The target is a bacterial cupin type-2 domain-containing protein, or possibly one domain of it. Its binding site is a largely hydrophobic patch of β-strands bordered by loops.

Target sequence: MKINHSSHEANRTEMEASMFHVIPRSEQKQSPNRTILFEGGRYGAPISLFLMDAEPGQGPALHVHPYPETWIVHSGEAEFTVGEQTIKGEAGDIIVVDPETPHRFVNTGTTRLEMTCIHASDHVIQTWL

Starting antibody Fv: VH: QVQLQQSGPRLVRPSQTLSLTCAISGDPNSILSYPWSWIRQSPSRGLEWLGRTLSFFPQKNEYAVSVKSRITVNPDTSRNQFTLQLNSVTPEDTALYYCARLGAGTSKHGENYWGQGTLVTVSS VL: QSALTQPASVSGSPGQSITISCTGTSSINYFSLSFTWYQQHPDKAPKVLLYMVSRRSSGVSSRFSGSKSGNTASLTISGLQAEDQADYHCSSVTDSNEIVFGGGTKLTVL

The two are predicted to dock like this:
């Protein structure tokens, strides 16, 4: 993608710096259940995220990360396991999980669960438990 | 109850590809929700984890360094099964092969499931 | 060489308690709670006893308990019974997220 070259100062070379990136839908990594992964590392961004999509009864198995994770529920409802506790979550909720805290979620509703999972890391690190 | 049923050949020639299949029953969301592994066991090396498939997340499958250049694990979500392919086998690949769902699964009960095992002999 | 070291064998008499150790090398992710213990009877697949160091799997007797101190996980079996005679394996996760198993321990009930 070409960037806006309103400046004429720098040595332009074949290795042009980019001011922004657009990742078209067609180039996004997607799982069979339509969950999308973005890892920021190759773009210099210090976060990664999943755009989660889950049918009723679906959800990942128990795992941990060495960094905090933030969940934003956009639609649907879920049961979250965080450490020893179970938390219900629904649209509008934001949940923060500390590093090395065992966690999972499952869609307990009757409609699709859509949420964003933000990882405080430029790539995803998951240890399954 | 979740059950794992293995299938595949018991005799493979050196330099060929070892292929095994693991069919999952008893959980309609199984292949998507959990990481699914292949493990082998031999008298000289004990239990060796070979790799796993991760279907819920779009990340790449993970493989043990010792076999990384020769192994592929493929999920088949439509058939609720996953496969092992191990290329360029040698007699050192002779072992009892298991598929398994390792890990805790859920926070409360810690359930682990293993297939019945397939003894694979690699010889000429 | 395995990243987890177990004794090759241990023995005990019915009613006694025994402990099996599992000591990790520098490649083990010790911050992780992923230490797992398996029981394996002859001609059977391994069966999980403990996960996350000390949590018992469903249906596992409270005679089985686990702990961790530094780089060593321990499985303790109290009130030994004849049916406890089996192979015991520990497992954990490396810094590169690989699952590794110890060499296994043969428990003989005398």
């Amino acid at each position: 993608m070409k960037i806006n070259h309103s400046s004429h100062e720098a040595n332009r070379t074949e290795m042009e710096a980019s001011m922004f990136h657009v990742i078209p839908r067609s180039e996004q990594k997607q799982s069979p259940n339509r969950t999308i992964l973005f890892e920021g590392g190759r773009y210099g961004a210090p976060i990664s995220l999943f755009l989660m999509d889950a049918e009723p009864g679906q959800g990942p198995a128990l795992h941990v990360h060495p960094y905090p994770e933030t969940w934003i529920v956009h639609s649907g409802e879920a049961e979250f396991t965080v450490g020893e506790q179970t938390i219900k979550g629904e649209a509008g909720d934001i949940i923060v999980v500390d590093p090395e805290t065992p966690h999972r979620f499952v869609n307990t509703g009757t409609t699709r669960l859509e949420m964003t999972c933000i990882h405080a890391s430029d790539h995803v690190i998951q240890t399954w438990l | 109850q979740v059950q794992l049923q293995q299938s595949g050949p018991r005799l493979v020639r050196p330099s060929q590809t070892l292929s095994l299949t693991c069919a999952i029953s008893g959980d309609p969301n199984s292949i998507l929700s959990y990481p699914w592994s292949w493990i082998r066991q031999s008298p000289s090396r004990g239990l060796e984890w070979l790799g796993r498939t991760l279907s819920f997340f779009p990340q790449k499958n993970e493989y043990a360094v010792s076999v990384k250049s020769r192994i592929t694990v493929n999920p088949d979500t439509s058939r609720n099964q996953f496969t092992l392919q191990l290329n360029s086998v040698t007699p050192e690949d002779t072992a009892l092969y298991y598929c398994a769902r390792l890990g805790a699964g859920t926070s409360k009960h810690g359930e682990n499931y293993w297939g019945q095992g397939t003894l694979v002999t690699v010889s000429s | 060489q395995s990243a987890l070291t177990q004794p090759a064998s241990v023995s005990g008499s019915p009613g006694q308690s025994i402990t099996i150790s599992c000591t990790g090398t520098s490649s083990i992710n010790y911050f992780s709670l992923s230490f797992t213990w398996y029981q394996q009877h002859p001609d059977k697949a391994p069966k999980v006893l403990l996960y996350m160091v000390s949590r018992r799997s469903s249906g596992v007797s409270s005679r089985f308990s686990g702990s961790k101190s530094g780089n060593t996980a321990s499985l303790t079996i109290s009130g030994l019974q004849a049916e406890d005679q089996a192979d015991y394996h520990c497992s954990s996760v490396t810094d590169s997220n690989e699952i590794v198993f110890g060499g296994g321990t043969k428990l003989t009930v005398l």

The strands supply L37, F50 and M52, and the loops include K29 to N33, P56 to L62 and Q126 to L129. Binder residues are labelled HC (heavy chain) or LC (light chain), and unlabelled residues are the target's. Numbering is sequential along each chain. All structures and outcomes here are model predictions, untested by experiment. Each mutant is built on, and compared with, the parent sequence, meaning the best design so far.

We begin with HC N29H+S33I+L54N. Originally, HC N29 touches Q58, HC S33 shares a backbone hydrogen bond with A61, and HC L54 lies against W128. According to the prediction, these mutations make the binder far worse at holding the target. The mutant cannot be placed reliably, so contacts offer no explanation.

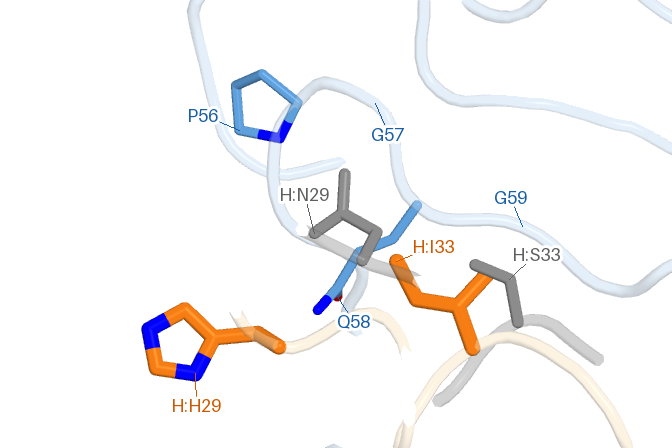
HC S33I+N29H near target P56 to G59, with old side chains gray, new ones orange and target residues blue. Only one of the repeated predictions is pictured each time, with dashes for its possible hydrogen bonds; only those that persist from model to model count as bonds in the text.

Next comes HC Q59T+A104P. HC Q59 grazes L37, F50, V124 and Q126, while HC A104 touches L62 and bonds to the L129 backbone. In silico, the pair should raise affinity, and it enters the parent sequence. HC T59 grazes only L37, and HC P104 rests against L62 and L129. Proline gives up the backbone bond but may compensate by stiffening CDR-H3 beside these leucines, although either mutation could be responsible.

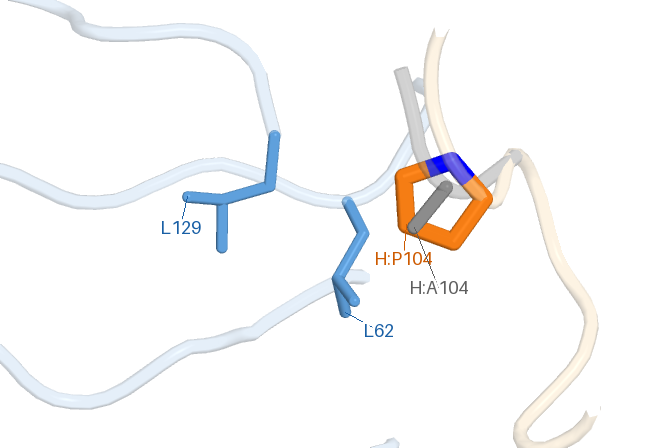
HC A104P with target L62 and L129.

In HC R52E+F56W, the original arginine lies against W128. The phenylalanine contacts N33, M52 and Q58 to P60, and its backbone bonds to S31 and T35. Carrying these mutations, the binder is predicted to bind worse than the parent. HC E52 makes no stable contact, and HC W56 reaches A54 and bonds to G59 but loses the earlier bonds. The binder shifts, perhaps to accommodate the larger ring.

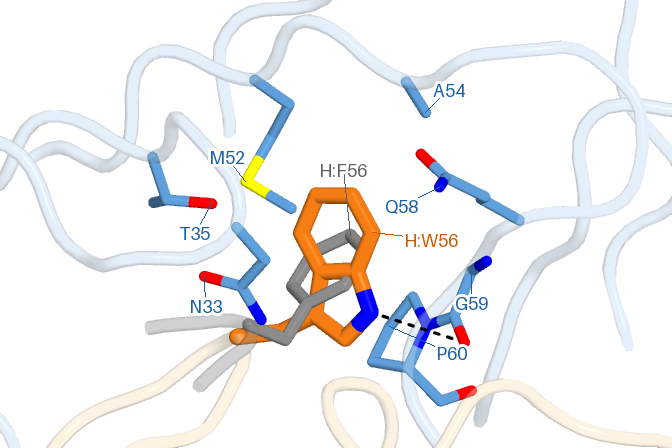
HC F56W among target N33, M52, A54 and G59.

HC L54A+P58A replaces the leucine on W128 and a proline nestled among K29 to S31, T35, L37 and F50. With this pair, the modelled binder ends up binding far worse. It changes position, with HC A54 lacking a steady partner and HC A58 only brushing W128. Alanine probably supplies too little surface and lacks proline's rigidity.

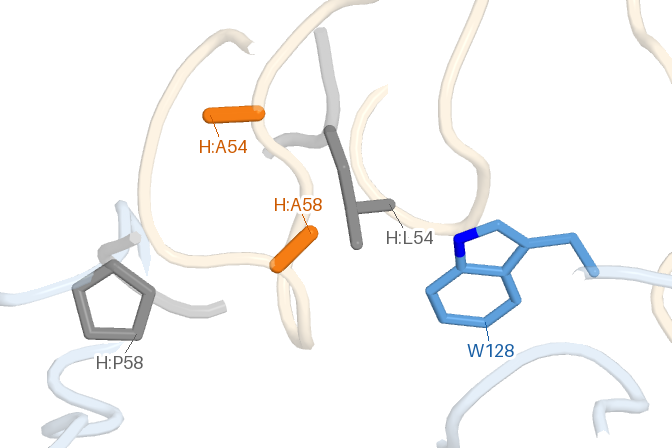
HC P58A+L54A near target W128, with the parent overlaid on the new pose.

Now take HC L54I+F57H with LC S32T. HC L54 meets W128, HC F57 sits among F50, M52, P60, Q126 and W128, and LC S32 touches T127. Here, predicted binding suffers greatly. LC T32 adds V64, but HC I54 loses W128 and HC H57 only skims F50. Histidine may be too polar for this hydrophobic pocket, and isoleucine may branch too near the backbone.

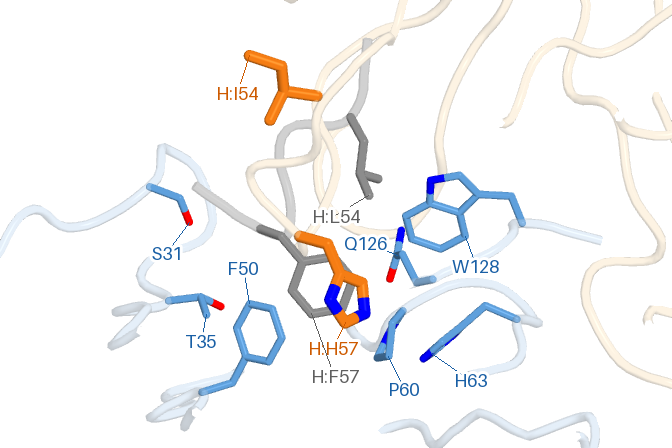
HC F57H+L54I with target F50, P60, Q126 and W128.

HC N29P+T106G alters residues that lean on Q58 and R104, respectively. The prediction is that this makes the binder much worse at holding the target. Both contacts disappear, as does the backbone bond between HC G105 and L62. Proline could distort CDR-H1, while glycine could loosen CDR-H3.

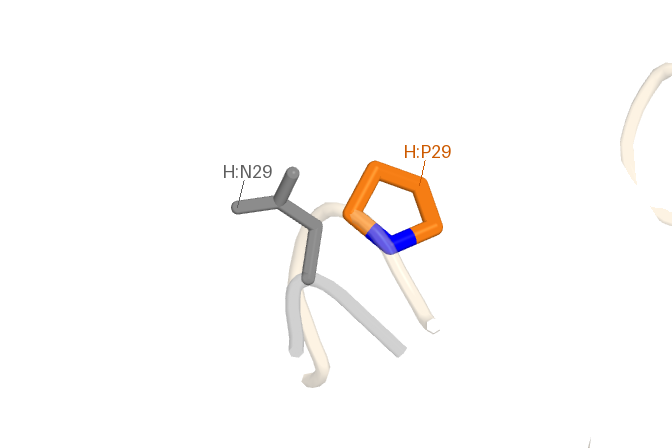
HC N29P, with the parent overlaid on the new pose and no target residue close enough to draw.

Consider HC F56Y with LC N29L+T94A. HC F56 lies by N33, M52 and Q58 to P60, LC N29 grazes T127, and LC T94 has no steady partner. In silico, the combination should raise affinity greatly, and it becomes the parent sequence. HC Y56 bonds to the G59 backbone and reaches W128, while HC L32 and HC S55 gain backbone bonds to N33. These may outweigh the lost bond between HC S33 and A61. The LC mutations add no contacts, but indirect contributions remain possible.

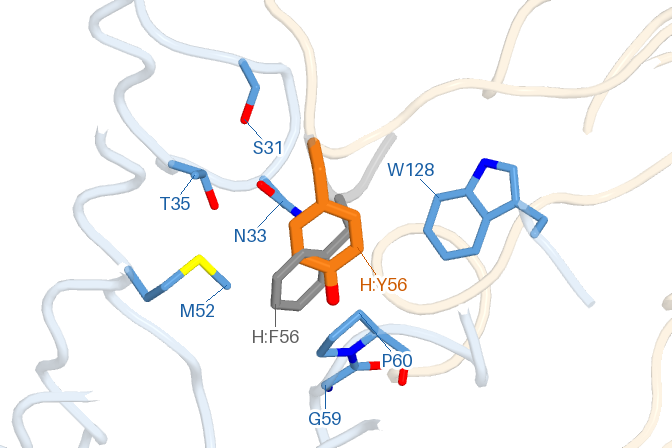
HC F56Y among target N33, M52, G59, P60 and W128.

The next mutant joins HC F57Y+G103A to LC M52V. In this parent, HC F57 contacts L37, F50 and V124, while HC G103 brushes L129 and LC M52 brushes L62. Carrying these mutations, the binder is expected to bind far worse than its parent. HC Y57 meets F50 and Q126, HC A103 gains nothing, and LC V52 loses touch. Burying tyrosine's hydroxyl may be part of the cost.

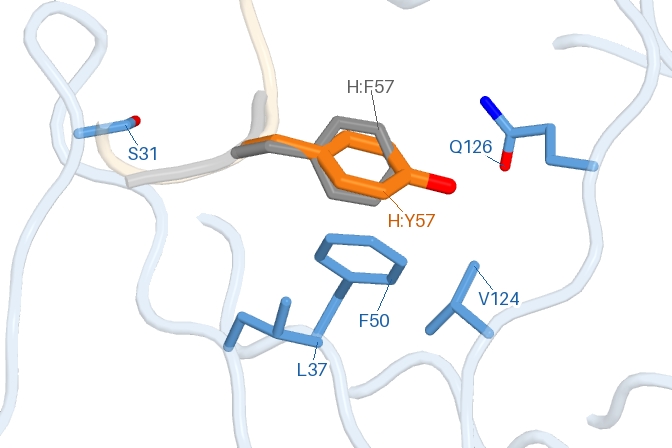
HC F57Y with target L37, F50, V124 and Q126.

HC P58T+P104G replaces two prolines, one against K29 to S31 and L37, the other against L129. As for this pair, the binder ends up binding worse in the model. It shifts, and both new residues make only glancing contacts. As with alanine at HC 58, losing the ring plausibly relaxes a loop shape that fits the target.

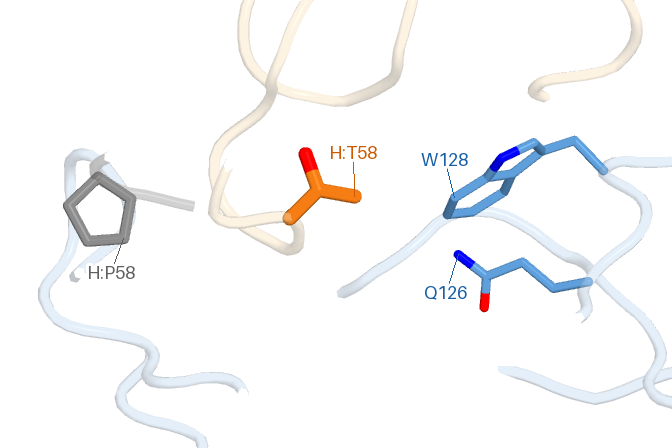
HC P58T near target Q126 and W128, with the parent overlaid on the new pose.

We turn to HC S55P+Y56F with LC V93I. HC S55 bonds through its backbone to S31 and N33, HC Y56 bonds to G59, and LC V93 touches T127. With these mutations, predicted binding improves, and all three enter the parent sequence. HC P55 only skims S31 to N33, but HC F56 recovers its backbone bonds to S31 and T35, and HC F57 regains M52, P60 and W128. LC I93 stays on T127. Proline may shape CDR-H2 so that both rings seat well, though its effect is not isolated.

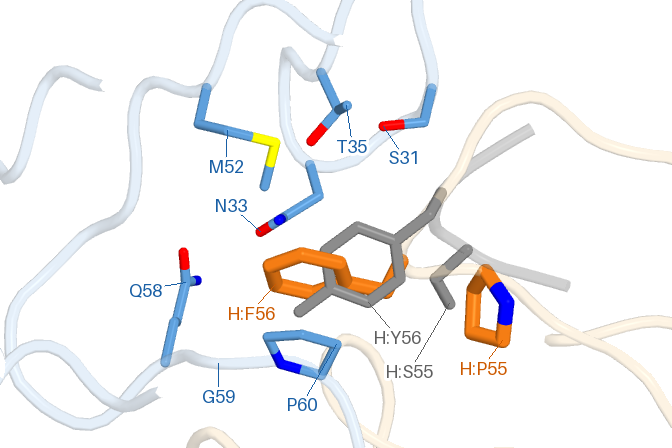
HC Y56F+S55P with target S31, N33, T35, M52 and P60.

HC F57M with LC Y30L changes two aromatics: the phenylalanine in the pocket around F50, and a tyrosine against V64, E100 and T127. According to the prediction, this makes the binder far worse at holding the target. HC M57 keeps only F50 and W128, and LC L30 finds no stable partner. Neither seems to replace the broad face of a ring.

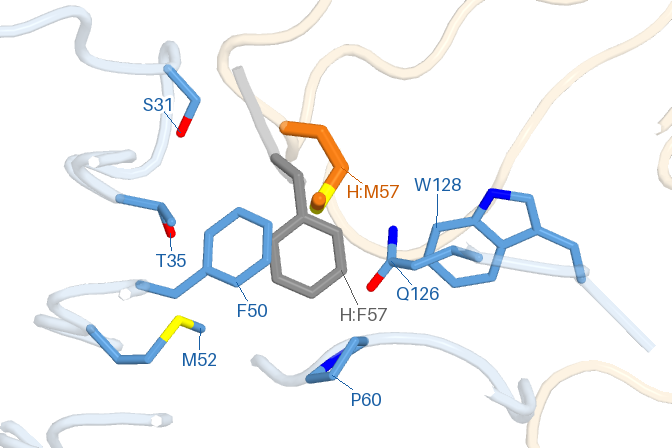
HC F57M with target F50, M52, P60 and W128.

HC F57L+G103T changes the same pocket residue and the glycine that brushes L129. In silico, this should lower affinity. HC T103 gains contact with A61, L62, W128 and L129, but HC T106 loses its hold on A61 and L62, and HC L57 retains only F50 and W128. Hydrophobicity alone may not satisfy the pocket.

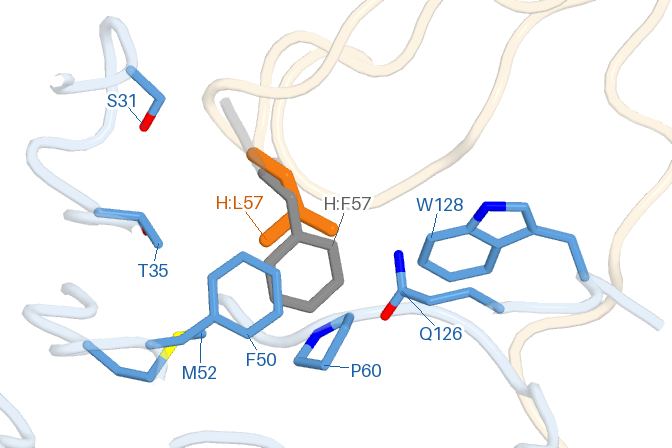
HC F57L with target F50, M52, P60 and W128.

HC L32G+F57W with LC Y30N replaces a leucine on N33, the pocket phenylalanine and the tyrosine by V64. Carrying this set, the binder is predicted to bind much worse than the parent. HC G32 bonds to N33 and LC N30 to E100, while HC W57 lies against L37, F50 and V124, and HC F56 loses its backbone bonds. The new hydrogen bonds apparently cannot repay the disturbed packing.

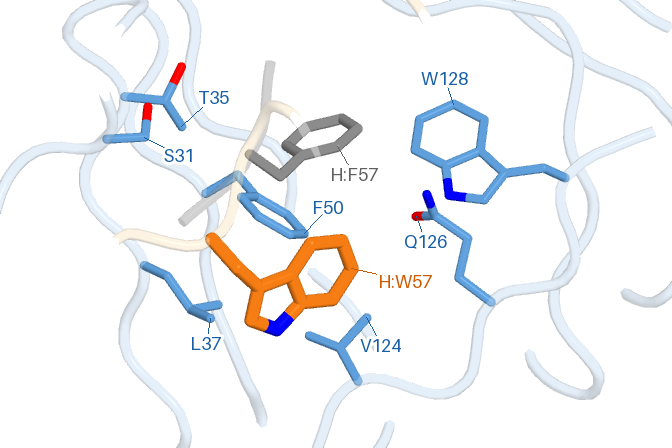
HC F57W with target L37, F50, V124 and W128.

HC F57Y+P104F with LC Y30Q alters those same aromatics and a proline that now only grazes L129. As for this mutant, the modelled binder ends up binding worse. HC Y57 keeps the pocket contacts, and HC F104 touches L129 and bonds to the L62 backbone. However, LC Q30 has no steady partner and HC T106 loses A61 and L62, which may explain the decline.

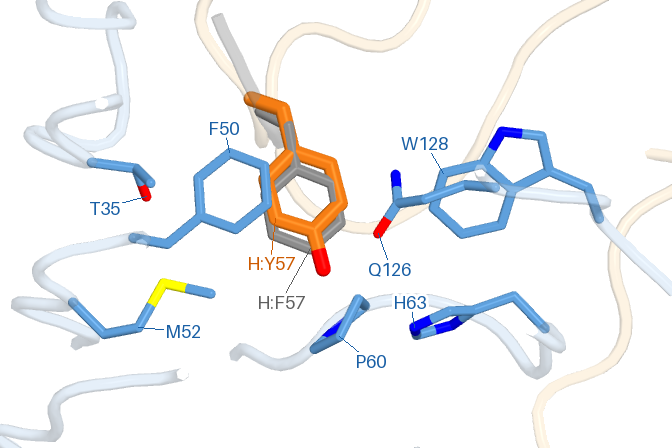
HC F57Y with target F50, M52, P60, Q126 and W128.

HC G103L+G105W with LC L29D replaces residues that lightly touch L129, L62 and T127, respectively. In this case, computed binding suffers severely. No reliable pose emerges, so crowding of CDR-H3 by the bulky side chains is only a guess.

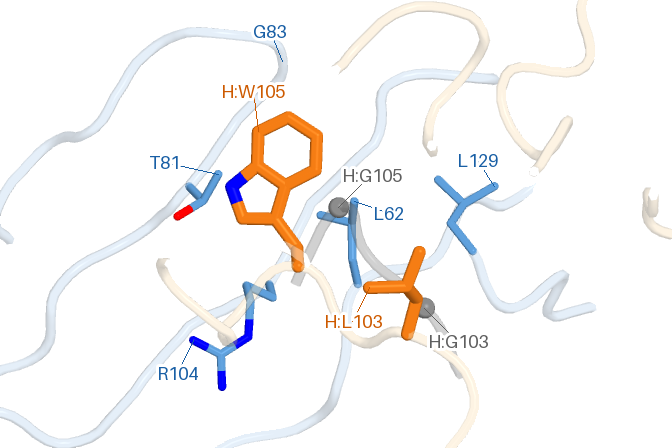
HC G105W+G103L near target L62, T81, G83, R104 and L129.

The best design overall carries HC S55P+Q59T+A104P and LC N29L+V93I+T94A. It is predicted to bind far better than the start, with a confidently modelled interface.

Final sequence: VH: QVQLQQSGPRLVRPSQTLSLTCAISGDPNSILSYPWSWIRQSPSRGLEWLGRTLPFFPTKNEYAVSVKSRITVNPDTSRNQFTLQLNSVTPEDTALYYCARLGPGTSKHGENYWGQGTLVTVSS VL: QSALTQPASVSGSPGQSITISCTGTSSILYFSLSFTWYQQHPDKAPKVLLYMVSRRSSGVSSRFSGSKSGNTASLTISGLQAEDQADYHCSSIADSNEIVFGGGTKLTVL

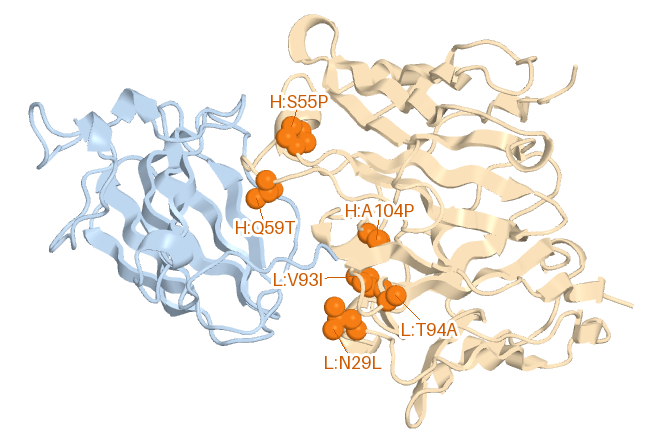
The final complex, with the target pale blue, the binder pale orange and side chains that differ from the start as orange spheres.

Against this target, the predictions favor a proline-rich, aromatic CDR-H2: phenylalanine or tyrosine at HC 56 beside M52 and P60, phenylalanine at HC 57 between F50 and W128, and proline at HC 58 against S31 and L37. HC R52 and HC L54 cover W128. Around this core, they favor keeping HC N29, HC S33 and HC T106 for hydrogen bonds along the P56 to L62 backbone, and the ring of LC Y30 on V64. LC N97 bonds to Q126 and T127, and LC R55 forms a salt bridge with E84.

The predictions disfavor replacing HC L54, HC F57, HC P58 or LC Y30, putting tryptophan at HC 56, and loading the CDR-H3 glycines with bulk. Because every mutant combines mutations, these preferences are inferences, firmest where different replacements at one position agree.